# Nanobody mutations against holo-[acyl-carrier-protein] synthase

The target is bacterial holo-[acyl-carrier-protein] synthase, which attaches phosphopantetheine to acyl carrier protein.

Target sequence: MSNRVGIDFVHTGRIRDLVSASSSAELRRIWTDRELEECDGRLDSLAGRWAAKEAVLKCLRSGIVEHPLTNIEVLKSPLDGSPHLRLHRSTLYFSLLQELSRWTISISHDIGIAIAISVVEESTHTNPHRPKSQDALRRR

Starting nanobody: QVQLVETGGGLVQPGGSLRLSCTASGFTVSEYSMTWYRQAPGKQRELVAVIEEPDDDKNYTDSVRGRFTISRDNTKNMVYLQMNSLKPEDTAVYYCNVYRTRSWGQGTQVTVSS

Predicted complex (target, then binder):
């Protein structure tokens, strides 16, 4: 079993500048409707979601494959308030082909900065045979 | 304590149909993307189908597109794979899975032969 780890940070001041300069449609290229609703205009929350999306992108190791940021959705769990990752569309499919399915996200913010870490477990075990297609995908 | 139990496999002739069921416990299937995978002996495990939340968008591997349908029944907390026009190449153990966990069931064997 091995893990991929991504980390990123975002200054909340940059989020303030982006939000003030952008149309609703432009913001929806970054955050989903559910994320915007949960964040309720709070800049540290928006910055945290963006940092988490970037950390996830580092774990995907996509090479030339583009992942729209709205395919990487970060919502709070009603159980414990922790951030939960939801992948969508082509990004979900990309992750499933590599068997990247057990994600852990942590977000923290203080003093004008948000930081996020993403950990995903790589499956090295299938029933008694290890799939070779994972190696081919990783070469991209 | 996530559990996934696959049922509905069996022996079927080419061109036949089969419906696989996945009973989930420990989580609500409508809140997560759910998947089917399959693995034939000596072959790589491959994704077959995915159903997304919240809009129930579906995607399939090319070899089954148009023949297989993933669905879910939220009242029973179950996921299904309807398999039509079955071919010998579909012979495999089929597994359902949930996006956020590494829990695998025992799978259910599907054998397509004349």
């Amino acid at each position: 079993m091995s893990n991929r780890v991504g980390i990123d940070f975002v200054h909340t001041g940059r989020i303030r500048d982006l939000v003030s300069a952008s149309s609703s449609a432009e913001l929806r290229r970054i955050w989903t409707d559910r994320e915007l609703e949960e964040c309720d205009g709070r800049l540290d929350s928006l910055a945290g979601r963006w940092a988490a999306k970037e950390a996830v992108l580092k774990c995907l190791r996509s090479g030339i494959v583009e992942h729209p940021l709205t395919n990487i959705e970060v919502l709070k769990s009603p159980l414990d308030g922790s951030p939960h990752l939801r992948l969508h569309r082509s990004t979900l499919y990309f992750s499933l082909l590599q068997e990247l399915s057990r994600w852990t996200i942590s977000i923290s913010h203080d003093i004008g900065i948000a930081i996020a870490i993403s950990v995903v477990e790589e499956s090295t075990h299938t029933n008694p045979h290890r799939p070779k297609s994972q190696d081919a995908l990783r070469r991209r | 304590q996530v559990q996934l139990v696959e049922t509905g496999g069996g022996l079927v002739q080419p061109g036949g149909s089969l419906r696989l069921s996945c009973t989930a416990s420990g989580f609500t299937v409508s809140e997560y993307s759910m998947t089917w995978y399959r693995q034939a002996p000596g072959k790589q495990r491959e994704l077959v189908a995915v159903i997304e939340e919240p809009d129930d968008d579906k995607n399939y591997t090319d070899s089954v597109r148009g023949r297989f349908t993933i669905s879910r029944d939220n009242t029973k907390n179950m996921v299904y794979l309807q398999m039509n026009s079955l071919k010998p190449e579909d012979t495999a153990v089929y597994y359902c899975n949930v996006y956020r966990t590494r829990s695998w069931g025992q799978g259910t064997q599907v054998t397509v032969s004349s």

The target's site combines a hydrophobic helix face (Leu92, Tyr93, Leu96, Leu97), a strand from Leu85 to His88, and nearby Arg34, Arg89 and Trp103. Numbering is sequential along each chain, without an antibody scheme.

All structures and mutation effects are inferred from computational predictions, not measured. Each round mutates the reference, the best design so far.

## Round 1: Pro54Gly + Asn59Arg

In the binder's CDR2, Pro54 rests against target Arg34, and Asn59 against target Tyr93. What do glycine and arginine do here?

Prediction: The pair is strongly deleterious, and no reliable pose emerges. A looser loop or repulsion from the target's arginines could be responsible.

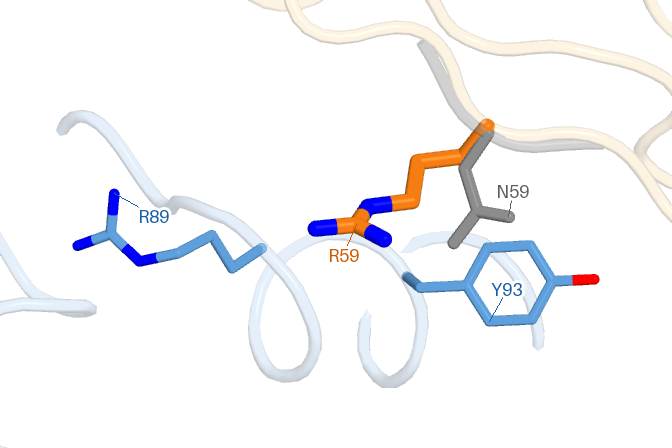
Asn59Arg overlaid on the reference pose near target Arg89 and Tyr93, with the old side chain gray, the new orange and target residues blue. Dashes in these pictures mark polar contacts in a single prediction; the discussion ignores those that don't recur across predictions.

## Round 2: Tyr99Thr

Binder Tyr99, in CDR3, contacts target Leu87 and Leu92 and hydrogen-bonds to Trp103. How does the smaller threonine fare?

Prediction: The mutation is computed to be neutral and is not kept. Threonine only grazes target Leu92 and Leu96, but the pose shifts and binder Arg102 meets target Ser123, perhaps compensating.

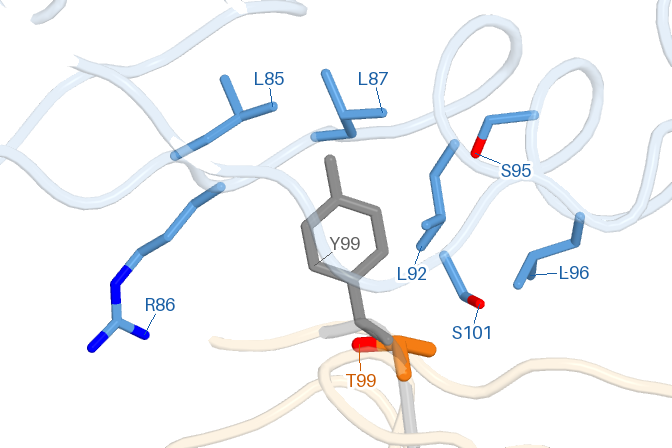
Tyr99Thr with target Leu87, Leu92 and Leu96.

## Round 3: Ser33Thr + Asn59Asp

Binder Ser33, in CDR1, brushes target Leu87 and Leu92, while Asn59 lies against target Tyr93. What follows from adding a methyl group and a negative charge?

Prediction: Predicted affinity falls. The binder's placement becomes uncertain, so contacts cannot explain the loss.

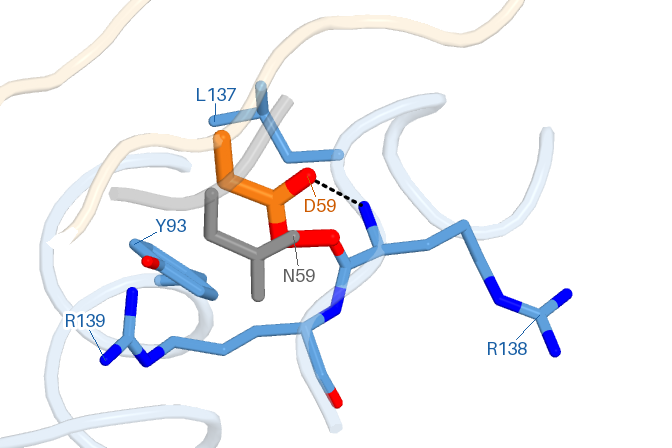
Asn59Asp with target Tyr93, Arg138 and Arg139.

## Round 4: Tyr99Ile

What if isoleucine replaces binder Tyr99, the ring that touches target Leu87, Leu92 and Trp103?

Prediction: Modelled binding is about unchanged, and the starting design remains the reference. In a shifted pose, Ile99 contacts target Leu96 while binder Thr35 leaves it, and binder Arg100 hydrogen-bonds to the backbone of target Leu85. Gains and losses seem to cancel.

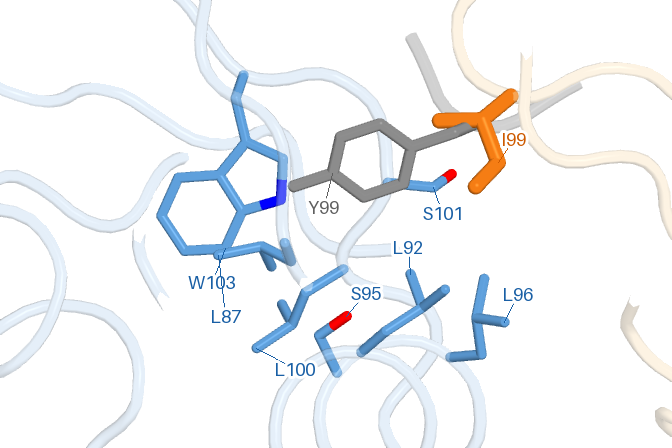
Tyr99Ile with target Leu92, Leu96 and Trp103.

## Round 5: Glu52Asp

Binder Glu52, in CDR2, lies against target His88 and Leu92 and hydrogen-bonds to the Arg89 backbone. Does shortening it by one methylene matter?

Prediction: The modelled interface improves greatly, and this becomes the reference. Asp52 keeps those contacts and adds a hydrogen bond to target His88. The pose shifts, bringing binder Val50, Asp57 and Tyr99 against target Leu92, Arg89 and Leu96, respectively, while binder Arg100 eases off target His84. The shorter acid probably satisfies its polar partners while letting neighbors settle closer.

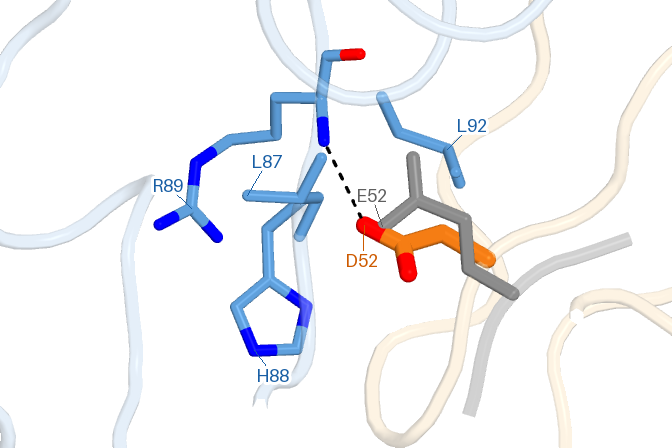
Glu52Asp with target His88, Arg89 and Leu92.

## Round 6: Asp52Tyr + Glu53Ser

Binder Asp52 hydrogen-bonds to target His88 and Arg89, and its neighbor Glu53 forms salt bridges with target Arg34 and Arg86. How do two hydroxyl-bearing residues compare?

Prediction: Computed affinity falls sharply, with no dependable pose. Removing both acids likely sacrifices the charge match to this basic patch.

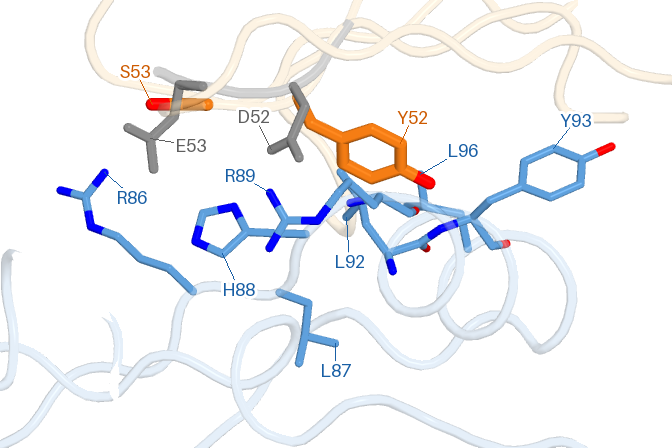
Asp52Tyr + Glu53Ser overlaid on the reference pose near target Arg86, His88 and Arg89.

## Round 7: Asp52Leu

Besides forming hydrogen bonds, binder Asp52 touches target His88 and Leu92. What happens with leucine, similarly branched but nonpolar?

Prediction: Leucine is predicted to diminish binding greatly. No clear pose results, plausibly because its side chain cannot accept hydrogen bonds.

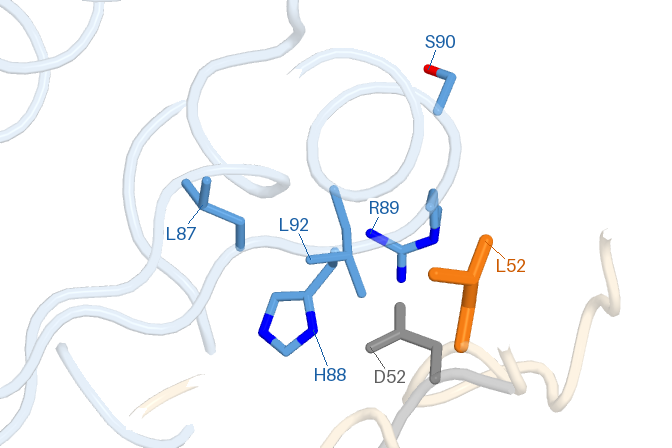
Asp52Leu with target His88, Arg89 and Leu92.

## Round 8: Asp52Phe

How does an aromatic ring fare in place of binder Asp52, beside target His88 and Leu92?

Prediction: Phenylalanine is computed to be highly unfavorable. The pose is unresolved; the ring may crowd the site while leaving polar groups unpaired.

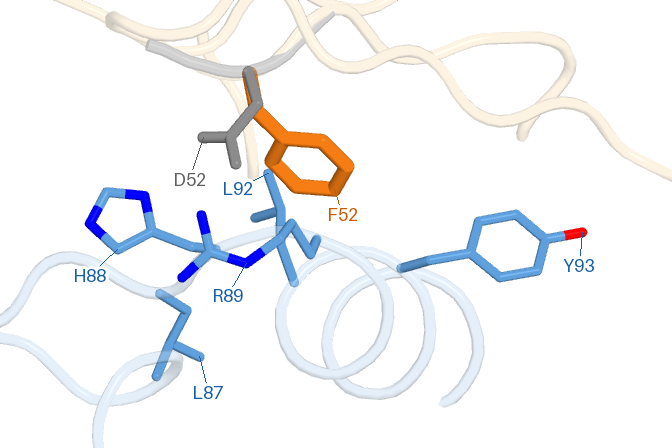
Asp52Phe overlaid on the reference pose near target His88, Arg89 and Leu92.

## Round 9: Glu53Val + Arg102Asp

Binder Glu53 pairs with target Arg34 and Arg86 but sits near Glu73. Binder Arg102, in CDR3, pairs with target Glu121 but touches the target's own Arg102. What is the net effect of changing both charges?

Prediction: The modelled interface deteriorates. In a shifted pose, Val53 keeps the backbone hydrogen bond to target His88, and Asp102 pairs with target Arg102. That new salt bridge apparently does not repay those lost.

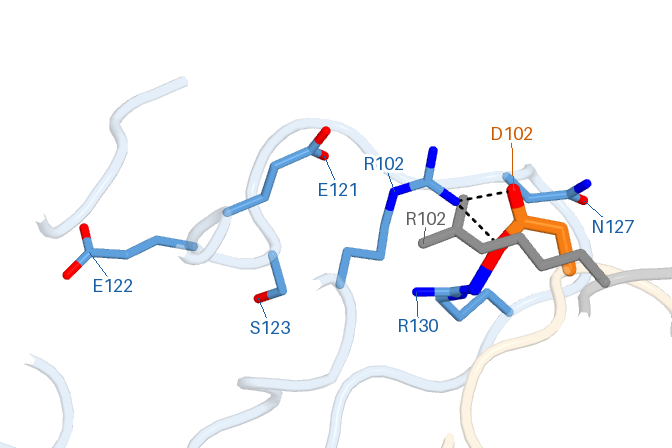
Binder Arg102Asp with target Arg102 and Glu121.

## Round 10: Arg102Lys

Binder Arg102 contacts target Arg102 and Glu121. What does lysine, with the same charge, change?

Prediction: The swap is predicted to be neutral and is set aside. Lysine still touches target Arg102 but loses the Glu121 salt bridge, suggesting that this bridge contributes little.

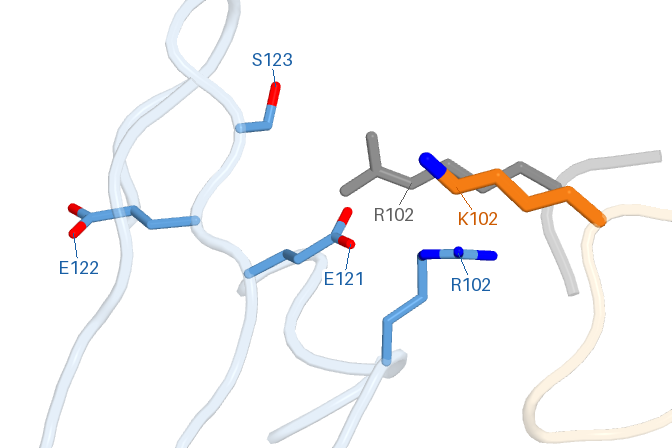
Binder Arg102Lys with target Arg102 and Glu121.

## Round 11: Asp52Gln

Binder Asp52 hydrogen-bonds to target His88 and the Arg89 backbone. How does glutamine, another hydrogen-bonding residue, compare?

Prediction: Predicted affinity falls steeply, and the binder has no reliable placement. Polarity alone seems insufficient, since glutamine has glutamate's length without its charge.

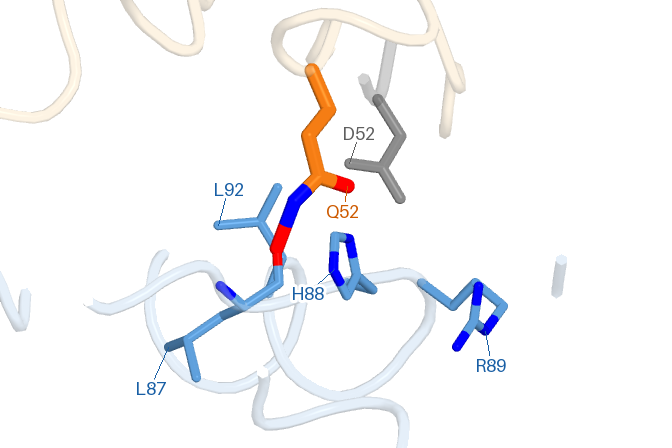
Asp52Gln with target His88, Arg89 and Leu92.

## Round 12: Glu53Asp

Binder Glu53 bridges target Arg34 and Arg86. What does shortening this acid do?

Prediction: The mutation is computed to be unfavorable. The pose shifts, and Asp53 retains its links to target Arg86 and His88 but loses Arg34. Reaching both arginines probably takes glutamate's length.

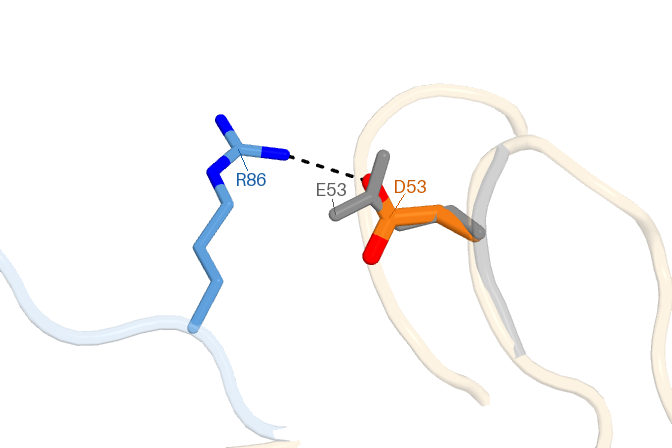
Glu53Asp beside target Arg86, with the old binder overlaid on the new pose.

## Round 13: Tyr99Trp + Arg100Gln

Binder Tyr99 now contacts target Leu92, Leu96 and Ser101 and hydrogen-bonds to Trp103. Binder Arg100 only skims target His84, Leu85 and Ser101. What do a larger ring and a neutral amide bring?

Prediction: The pair is predicted to boost binding and joins Asp52 in the reference. Trp99 spreads across target Leu85, Arg86, Leu87, Leu92 and Trp103. Gln100 nestles against target Arg102 and Trp103, hydrogen-bonding to their backbone, and binder Arg102 gains contacts with target Met1 and Ser101. Broader packing and new hydrogen bonds may both contribute.

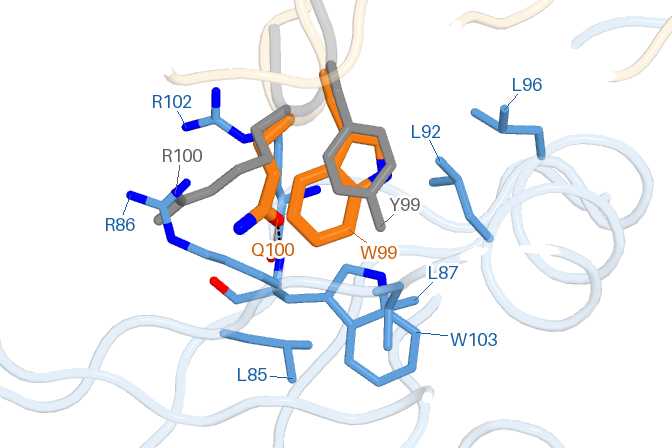
Tyr99Trp + Arg100Gln with target Leu87, Leu92, Arg102 and Trp103.

## Round 14: Gln100Ile

Binder Gln100 engages the backbone of target Arg102 and Trp103. How does hydrophobic isoleucine fare?

Prediction: The modelled interface deteriorates severely. Ile100 makes no consistent contact, and binder Arg102 loses target Met1 and Ser101. The amide probably anchors this stretch of CDR3.

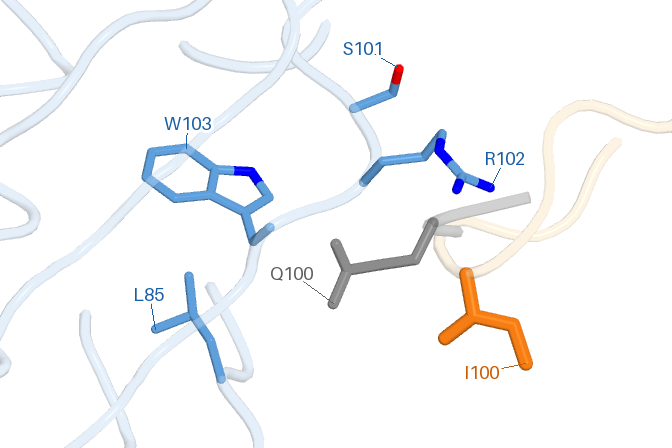
Gln100Ile with target Ser101, Arg102 and Trp103.

## Round 15: Thr35Leu + Asn59Val

Binder Thr35, in CDR1, touches target Leu96, and binder Asn59 touches target Tyr93. What if both become more hydrophobic?

Prediction: Together they are predicted to be strongly deleterious. Both keep their partners, but binder Asp52 loses target Leu92, and the backbone of binder Tyr60 loses its hydrogen bond to target Tyr93. The new shapes may disturb how the binder sits on the helix.

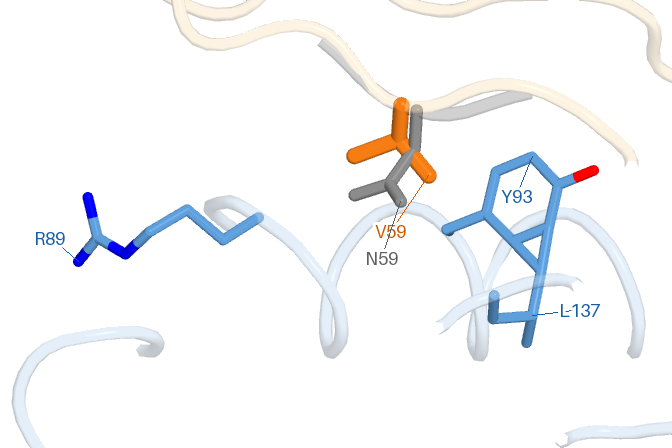
Asn59Val with target Arg89 and Tyr93.

## Round 16: Asp52Ala + Pro54Phe

Binder Asp52 bonds to target His88 and Arg89, while binder Pro54 meets target Arg34. What comes of trimming one and enlarging the other?

Prediction: Computed affinity falls substantially, so the reference stands. Neither new residue holds a contact, and binder Glu53 and Asp57 lose target His88 and Arg89, respectively. The disruption appears to spread along CDR2.

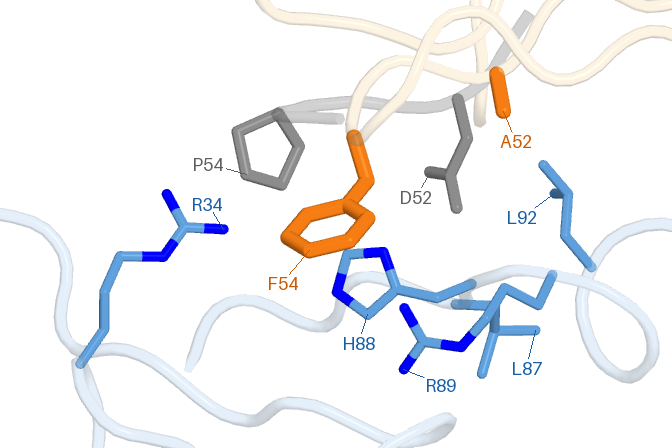
Asp52Ala + Pro54Phe with target Arg34, His88 and Arg89.

## What this target wants

The best design carries Glu52Asp + Tyr99Trp + Arg100Gln, has a confidently modelled interface, and is predicted to bind far better than the start.

Final nanobody: QVQLVETGGGLVQPGGSLRLSCTASGFTVSEYSMTWYRQAPGKQRELVAVIDEPDDDKNYTDSVRGRFTISRDNTKNMVYLQMNSLKPEDTAVYYCNVWQTRSWGQGTQVTVSS

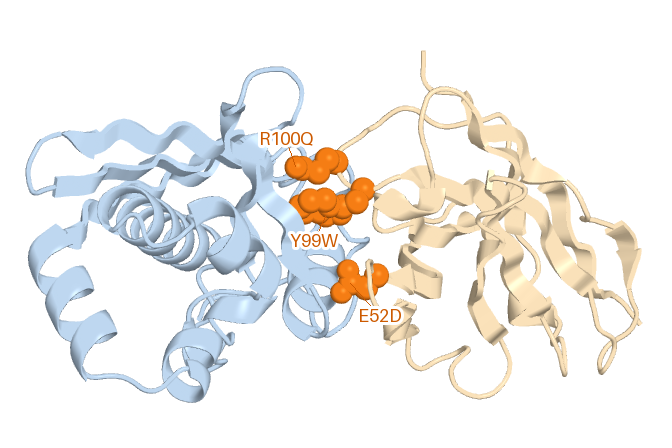
The final complex, with the target pale blue, the binder pale orange and mutated side chains as orange spheres.

In CDR2, the predictions favor two acids of different lengths: Asp52 for target His88 and the Arg89 backbone, and Glu53 to span target Arg34 and Arg86. In CDR3, they favor a broad ring, Trp99, together with an amide, Gln100, that bonds to the target's backbone. Binder position 102 accepts arginine or lysine about equally. Binder Thr35, Leu47, Val50 and Asn59 cover the target's helix.

The predictions argue against uncharged or bulky residues at binder position 52, a shorter acid at 53 and isoleucine at 100. Every variant altering binder Thr35, Pro54 or Asn59 also fares worse, although none of those mutations is tested alone.